# A nanobody against a phage head-tail connector protein

The surface this nanobody covers on the phage gp6-like head-tail connector protein from Bacillales is mostly helical, with a short loop joining two of the helices. Aliphatic side chains lie among acidic and basic ones, and backbone groups are exposed where helix gives way to loop.

Target sequence: MDLELLKGFLRIDGSEDDEILAALITSAKNKMLRAGVPEPKDEGSKAQYDIAIMMQVKLEYDPLTGIEIDRLNKAITGTILQLREYGGERDSDIQSSKDIP

Starting nanobody (VHH): EVQLVESGGGVVQPGGSLRLSCAASGFTISSYAMYWYRQAAGIERELIARINVVGQTHYVDSVKGRFTISRDNSENTMYLQMNSLRAEDTGLYYCAKLADYLDENGELTIWGQGTLVTVSS

Folding the sequences together gives this model.
Amino acid sequence: MDLELLKGFLRIDGSEDDEILAALITSAKNKMLRAGVPEPKDEGSKAQYDIAIMMQVKLEYDPLTGIEIDRLNKAITGTILQLREYGGERDSDIQSSKDIP
Amino acid sequence: EVQLVESGGGVVQPGGSLRLSCAASGFTISSYAMYWYRQAAGIERELIARINVVGQTHYVDSVKGRFTISRDNSENTMYLQMNSLRAEDTGLYYCAKLADYLDENGELTIWGQGTLVTVSS
Repeated sequence: MDLELLKGFLRIDGSEDDEILAALITSAKNKMLRAGVPEPKDEGSKAQYDIAIMMQVKLEYDPLTGIEIDRLNKAITGTILQLREYGGERDSDIQSSKDIP
Repeated sequence: EVQLVESGGGVVQPGGSLRLSCAASGFTISSYAMYWYRQAAGIERELIARINVVGQTHYVDSVKGRFTISRDNSENTMYLQMNSLRAEDTGLYYCAKLADYLDENGELTIWGQGTLVTVSS
């Protein structure tokens, strides 16, 4: 995950928070692994994965309202589910036991 | 197992203060953004305060300046200090964190059981 790409996404112009942002990226990657989504190798899935990472960092870093938090959580969840299906993991084994709100 | 247990609710007169506690177990509270929500009768549950992993805080306008979210990492506990309480602050107060993955019910947010705050004269 490129720190400069993240800073562009968050519209950050300085470097004062670079260490904090790097820690948030690592935390987001660990959360993706716990959700069953390892970092993809193909460019299409990697781009979607990076968006999910950036949305998770935005969730932690930006001052968001409850509505924005809910919308961002739903976007992250949808991206996780798409990446789990593309990553070759059988969605039916997981999906048949749970619905996503 | 992740659990959140709220306490400190009670009955208080307008202008009074309460301090709510949210004891966390099964995870390290400082590794997650933490939230306070409230639910008044007939209203959807609303976010009122947030503290993120780097300690930045955010509040809705209706509580800004009156409520303070904080956490004590050594006690693995989050707090909500509520000052200058008003009748409209009456409701069930929940602490919450985001799930690392979907729970068994498809929820992205993990909730405590809630603690009741009643502000009445």

All structures and outcomes here come from computation, and none from experimental measurement. Numbering runs sequentially along each chain, without an antibody scheme.

## The target's Leu59 to Pro63 stretch and Arg34

The first design puts glutamine in place of the binder's Tyr35, glycine in place of Arg50 and phenylalanine in place of Tyr101. Tyr35, in CDR1, rests on target Ile69; Arg50, in CDR2, hydrogen-bonds to the backbone of target Leu59 and Asp62; and Tyr101, in CDR3, lies against target Ala35. When these swaps are applied, contact with the target is predicted to weaken. No reliable pose emerges, and the loss cannot be divided among the swaps. The starting sequence remains the best design so far.

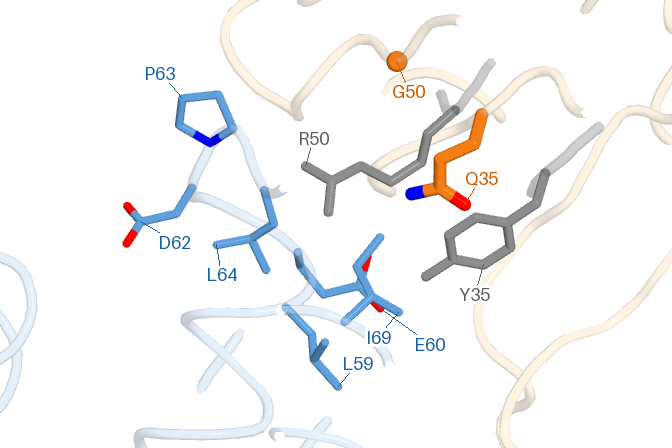
Glycine in place of Arg50 and glutamine in place of Tyr35, with old side chains gray, new ones orange, and target residues including Leu59, Asp62 and Ile69 blue. The close-ups each come from a single predicted structure, whose polar contacts are dashed; the description keeps to bonds found in a majority of the models.

Next comes lysine in place of His58, a CDR2 residue that sits against target Pro63. Due to this swap, the modelled interaction is badly undermined. The complex cannot be placed with confidence, but a flexible lysine may be a poor substitute for a flat group against the proline ring.

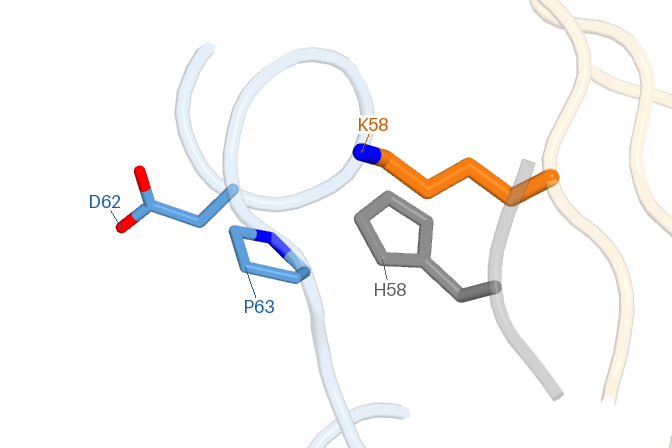
Lysine in place of His58, with target Asp62 and Pro63.

Binder Val53 leans on target Glu60 and hydrogen-bonds to it through its own backbone. This design has asparagine in place of Val53, plus tryptophan in place of Glu104 and phenylalanine in place of Glu107, two CDR3 positions without lasting target contact. Looking at the three together, the predicted verdict on binding is unfavorable. No clear pose shows why, though a polar asparagine could forfeit the valine's packing.

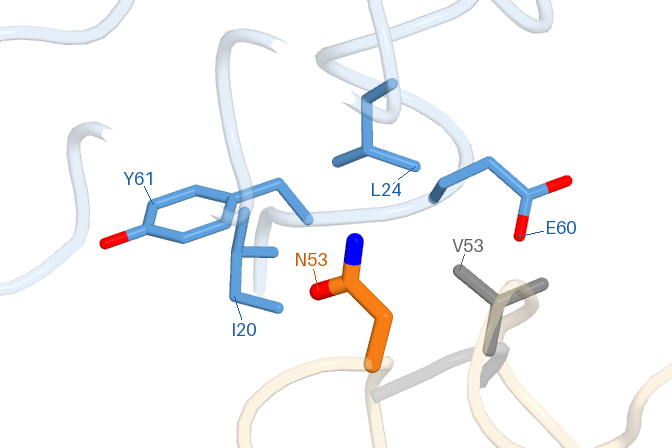
Asparagine in place of Val53, with target Ile20, Leu24, Glu60 and Tyr61.

In CDR3, glycine goes in place of Asp100, which lies against target Arg34 and forms a salt bridge with it. The computed effect on binding is negative. The new arrangement is uncertain, but glycine cannot pair with the arginine and may also loosen the loop.

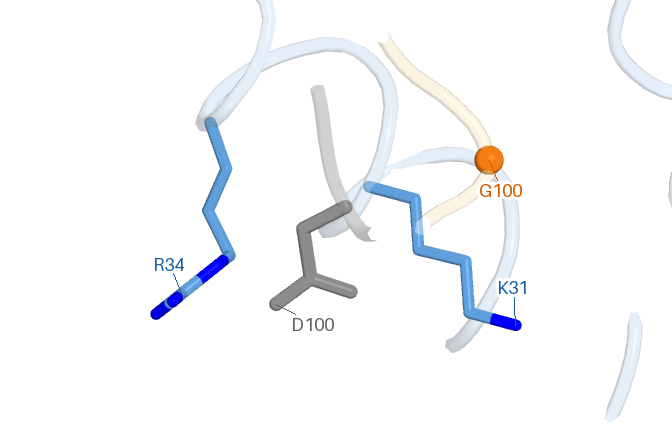
Glycine in place of Asp100, laid onto the earlier design's pose, with target Lys31 and Arg34.

Another single swap puts phenylalanine in place of Arg50, the binder's link to the backbone of target Leu59 and Asp62. The thing to know here is that the predicted interaction weakens. There is no dependable pose, but phenylalanine, like the earlier glycine, has no side-chain hydrogen-bond donor, which suggests that bulk alone does not serve this position.

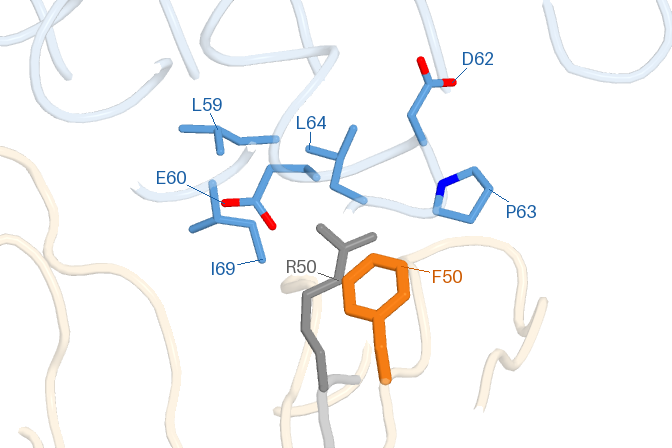
Phenylalanine in place of Arg50, with target Leu59, Glu60, Asp62 and their neighbors.

## Target Asn73 and the CDR2 contacts

Tyrosine now goes in place of Leu98, a CDR3 residue touching target Asn73. With this swap applied, predicted binding should stay about the same. The tyrosine meets target Leu59 and Ile69, and the binder shifts. Its Ala33 reaches target Glu60, its Arg50 reaches target Leu64, and its Asn52 leaves target Glu60 to bond with the backbone of Tyr61. Binder Val53 also loses its hydrogen bond. Gains and losses seem to cancel, and the leucine is kept.

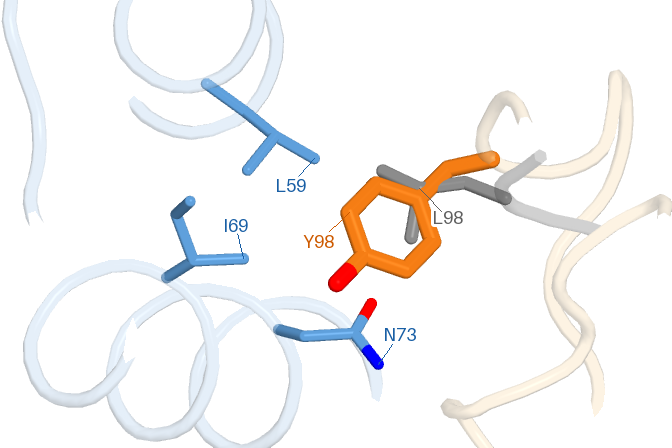
Tyrosine in place of Leu98, with target Leu59, Ile69 and Asn73.

The next design has aspartate in place of binder Ser30, arginine in place of Gln56 and isoleucine in place of Thr57. Of the old residues, only Gln56 reaches the target, grazing Glu60 and Tyr61. Owing to these swaps, the computed interaction is undermined. No convincing pose results, and such slight original contacts do not explain the loss.

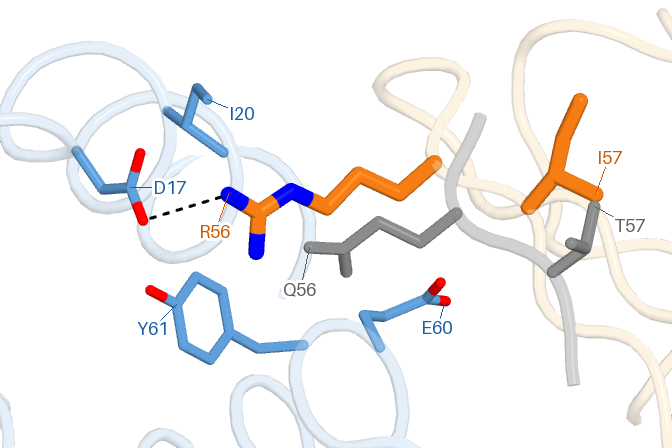
Arginine in place of binder Gln56 and isoleucine in place of Thr57, with target Asp17, Ile20, Glu60 and Tyr61.

Isoleucine in place of Thr57 returns, joined by arginine in place of His58 and asparagine in place of Asp103. Among these binder positions only His58 has a steady partner, target Pro63. Taken together, the predicted verdict is strongly unfavorable. The pose is unresolved, and although Ile57 is shared with the previous design, nothing isolates it as the cause.

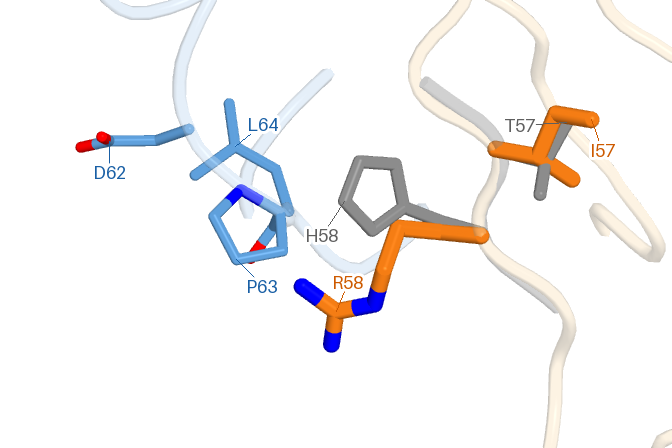
Arginine in place of His58 and isoleucine in place of Thr57, laid onto the earlier design's pose, with target Asp62, Pro63 and Leu64.

Then aspartate goes in place of binder Asn52, which nestles against target Glu60 and hydrogen-bonds to its backbone. The effect on modelled binding is sharply negative. Without a trustworthy pose the reason is an inference: aspartate keeps the shape but gives up the amide donor and brings a negative charge beside a glutamate.

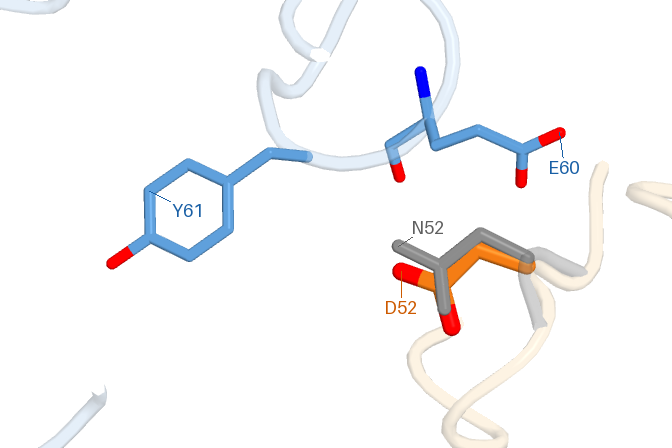
Aspartate in place of Asn52, laid onto the earlier design's pose, with target Glu60 and Tyr61.

## CDR1 and the helical face

Still on the starting sequence, asparagine goes in place of Ser31, leucine in place of Ala33 and phenylalanine in place of Leu108. In CDR1, Ser31 has no steady partner and Ala33 just brushes target Glu60, while Leu108 in CDR3 rests on target Asn73 and Thr77. What matters about this set is that it strengthens the predicted interaction, making it the best design so far.

Leu33 fits against target Leu59 and Glu60, Phe108 adds target Lys74 to the leucine's contacts, and Asn31 skims target Ser27 and Lys31. Binder Tyr32 also picks up target Arg34, and binder Arg50 bonds to the Glu60 backbone. The larger nonpolar side chains probably fill spare space, though no one swap can take the credit.

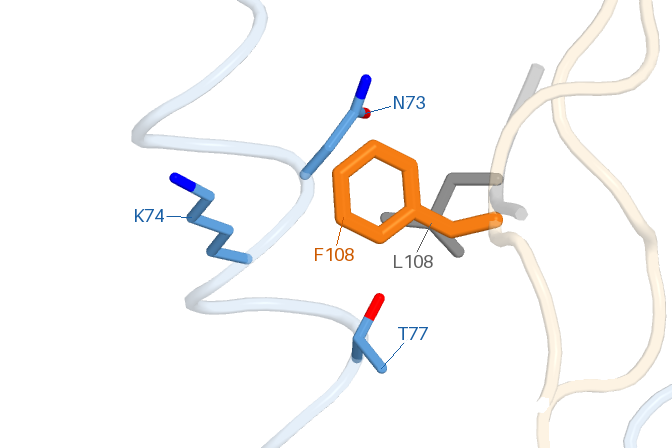
Phenylalanine in place of Leu108, with target Asn73, Lys74 and Thr77.

On that new background come arginine in place of Leu33, tryptophan in place of Gln56 and isoleucine in place of His58. The leucine covers target Leu59 and Glu60, the glutamine lightly touches target Ile20, Glu60 and Tyr61, and the histidine meets target Pro63. When these swaps are made, binding is expected to weaken greatly. No pose is secure, and any of the three could be disturbing the fit around the target's loop.

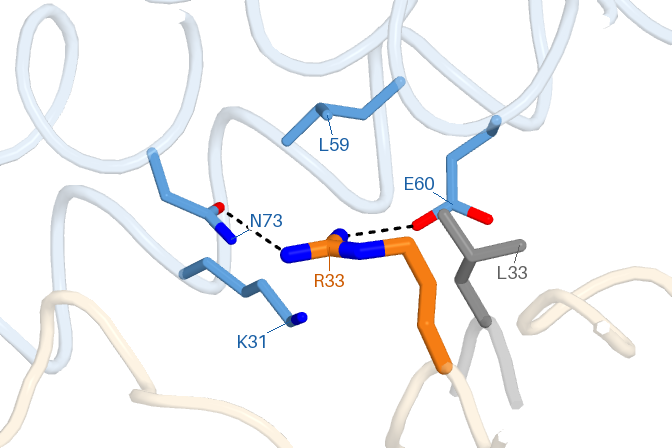
Arginine in place of Leu33, with target Lys31, Leu59, Glu60 and Asn73.

Next, aspartate goes in place of binder Asn31, at the fringe of target Ser27 and Lys31. Due to this swap, the modelled interaction is reinforced, and this becomes the best design so far. Asp31 only grazes target Ser27 and Arg34, while binder Val54 gains contact with target Leu24. A negative charge plausibly suits the basic patch of target Lys31 and Arg34, although Asp31 shows no salt bridge.

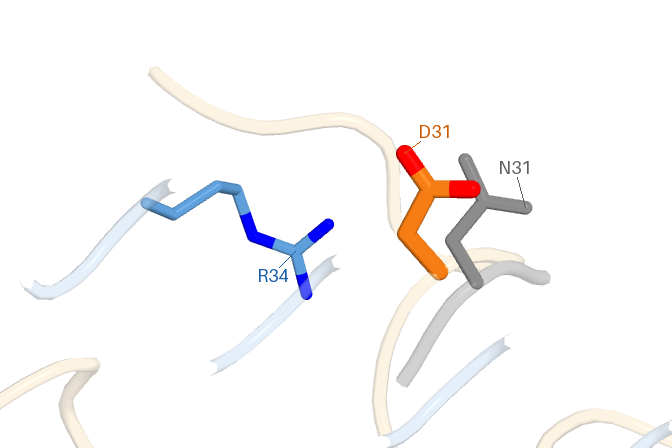
Aspartate in place of Asn31, with target Arg34.

## The edge at target Ile20

Binder Gln56 now rests on target Ile20. This design has leucine in place of that glutamine, arginine in place of His58, which lies on target Pro63, and aspartate in place of Glu107, which has no regular partner. Looking at this combination, the computed verdict is strongly unfavorable, and it is not kept. Neither Leu56 nor Asp107 holds a target contact. Arg58 stays on Pro63 and bonds to the backbone of target Tyr61. Binder Tyr101 gains target Ile76, but binder Arg50 loses its bond to Glu60. The losses at positions 56 and 50 may outweigh the gains.

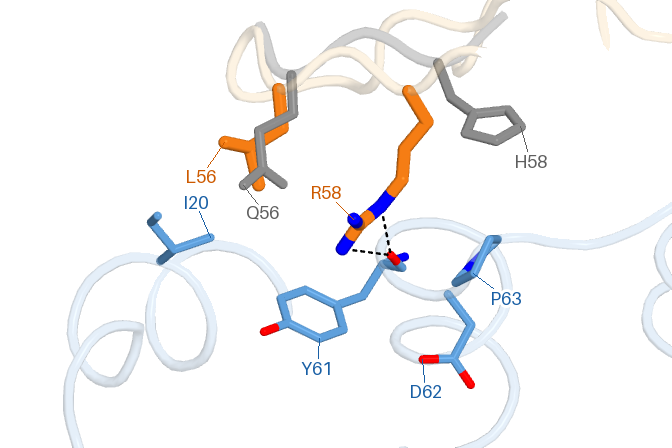
Arginine in place of His58 and leucine in place of binder Gln56, with target Ile20, Tyr61, Asp62 and Pro63.

Leucine in place of binder Gln56, the neighbor of target Ile20, is then tried alone. Its predicted effect on binding is strongly negative. The leucine scarcely reaches Ile20, so this swap could account for the previous result by itself. Pairing two hydrophobic residues looks attractive, but the longer, unbranched glutamine may fit this edge better.

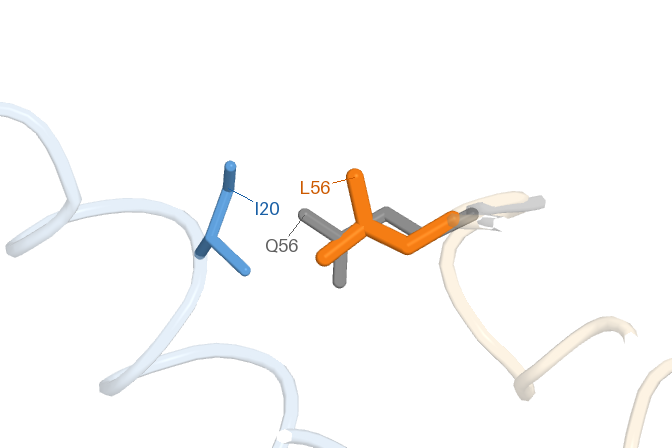
Leucine in place of binder Gln56, with target Ile20.

## The CDR3 loop and the surface around target Glu60

The next design puts serine in place of binder Leu33, glutamate in place of Ala99 and tryptophan in place of Asp100. The leucine lies on target Leu59 and Glu60, the alanine brushes target Lys31, and the aspartate pairs with target Arg34. The point about these swaps is that they greatly weaken the computed interaction.

Ser33 hydrogen-bonds to Glu60, and Glu99 finds no steady partner. Trp100 spreads over target Lys31, Gln56, Ile76 and Ile80 and bonds to Asn73, which binder Leu98 no longer touches. Binder Leu47 and Arg50 settle against target Gly66 and Glu60, respectively. All this new contact apparently fails to repay the lost salt bridge and leucine packing, and the unpaired glutamate may add a cost.

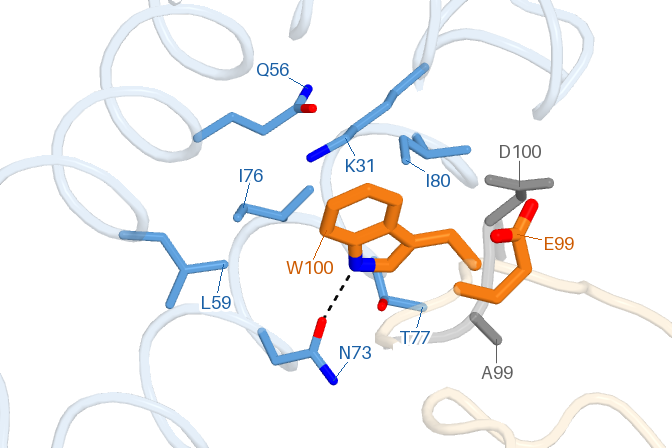
Tryptophan in place of Asp100 and glutamate in place of Ala99, with target residues including Lys31, Gln56, Asn73, Ile76 and Ile80.

Arginine in place of Leu33 now comes alone, again replacing the binder's cover over target Leu59 and Glu60. When it is applied, predicted contact should weaken severely. No credible pose forms, despite the nearby glutamate. The site probably prefers a compact nonpolar group to a long charged one.

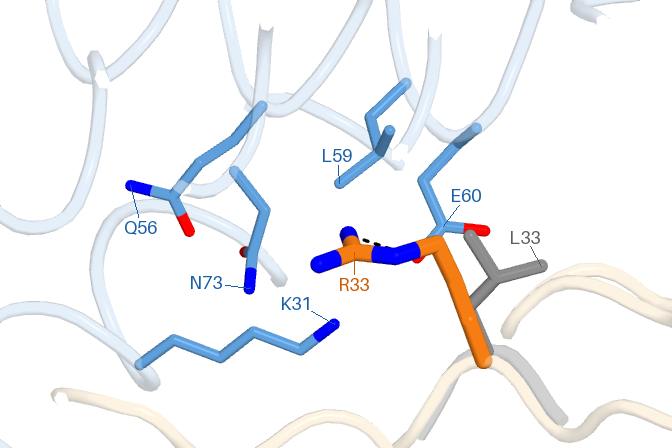
Arginine in place of Leu33, with target Lys31, Gln56, Leu59, Glu60 and Asn73.

Arginine in place of His58 is next combined with proline in place of Glu104 and serine in place of Asn105. The histidine sits on target Pro63, while neither CDR3 residue keeps contact with the target. Through these swaps, the predicted interaction is reinforced, and all three are kept.

Arg58 retains Pro63 and bonds to the backbone of target Tyr61, a backbone that binder Arg50 now reaches too. Pro104 and Ser105 make no steady contact, yet binder Tyr101 gains target Gln56 and Ile76, while binder Tyr32 and Leu98 let go of target Arg34 and Asn73, respectively. Arginine's flat guanidinium may combine packing and hydrogen bonding as lysine cannot, and proline may stiffen CDR3. Still, Arg58 is never tested alone and also appears in two much poorer designs, so the credit belongs to the set.

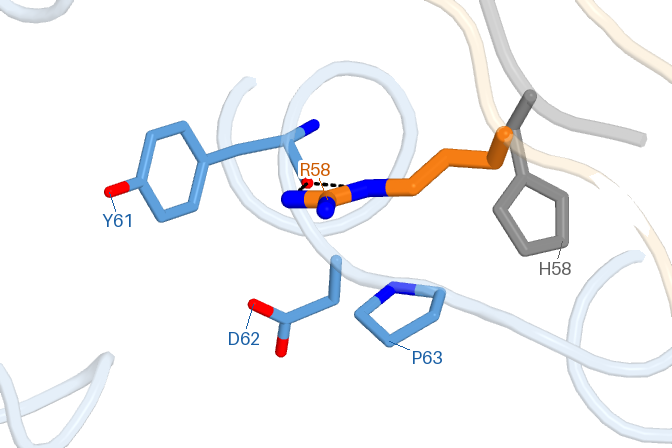
Arginine in place of His58, with target Tyr61, Asp62 and Pro63.

## The whole interface

This last design is the best overall, with a confidently modelled interface and far better predicted binding than the start. It carries Asp31, Leu33, Arg58, Pro104, Ser105 and Phe108.

Final sequence: EVQLVESGGGVVQPGGSLRLSCAASGFTISDYLMYWYRQAAGIERELIARINVVGQTRYVDSVKGRFTISRDNSENTMYLQMNSLRAEDTGLYYCAKLADYLDPSGEFTIWGQGTLVTVSS

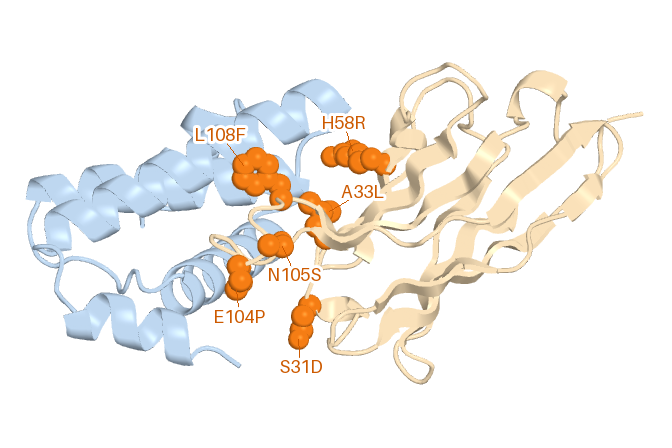
The whole final complex, with the target pale blue, the binder pale orange and side chains that differ from the start as orange spheres.

The predictions favor a binder that offers hydrogen-bond donors to the target's backbone from Glu60 to Asp62, here through Arg50, Asn52 and Arg58. Around these they favor close packing: Leu33, Val53 and Leu98 over target Leu59 and Glu60, Tyr35 on target Ile69, Val54 on target Leu24, and Gln56 on target Ile20. Acidic side chains at binder positions 31 and 100 suit the area around target Arg34. Aromatic or aliphatic ones at 101, 102 and 108 cover the target helix from Asn73 to Arg84.

The predictions disfavor stripping the donors from binder position 50 or the acid from 100, and likewise aspartate at 52, arginine at 33, leucine at 56 and lysine at 58. They favor adding contact while leaving the polar anchors in place.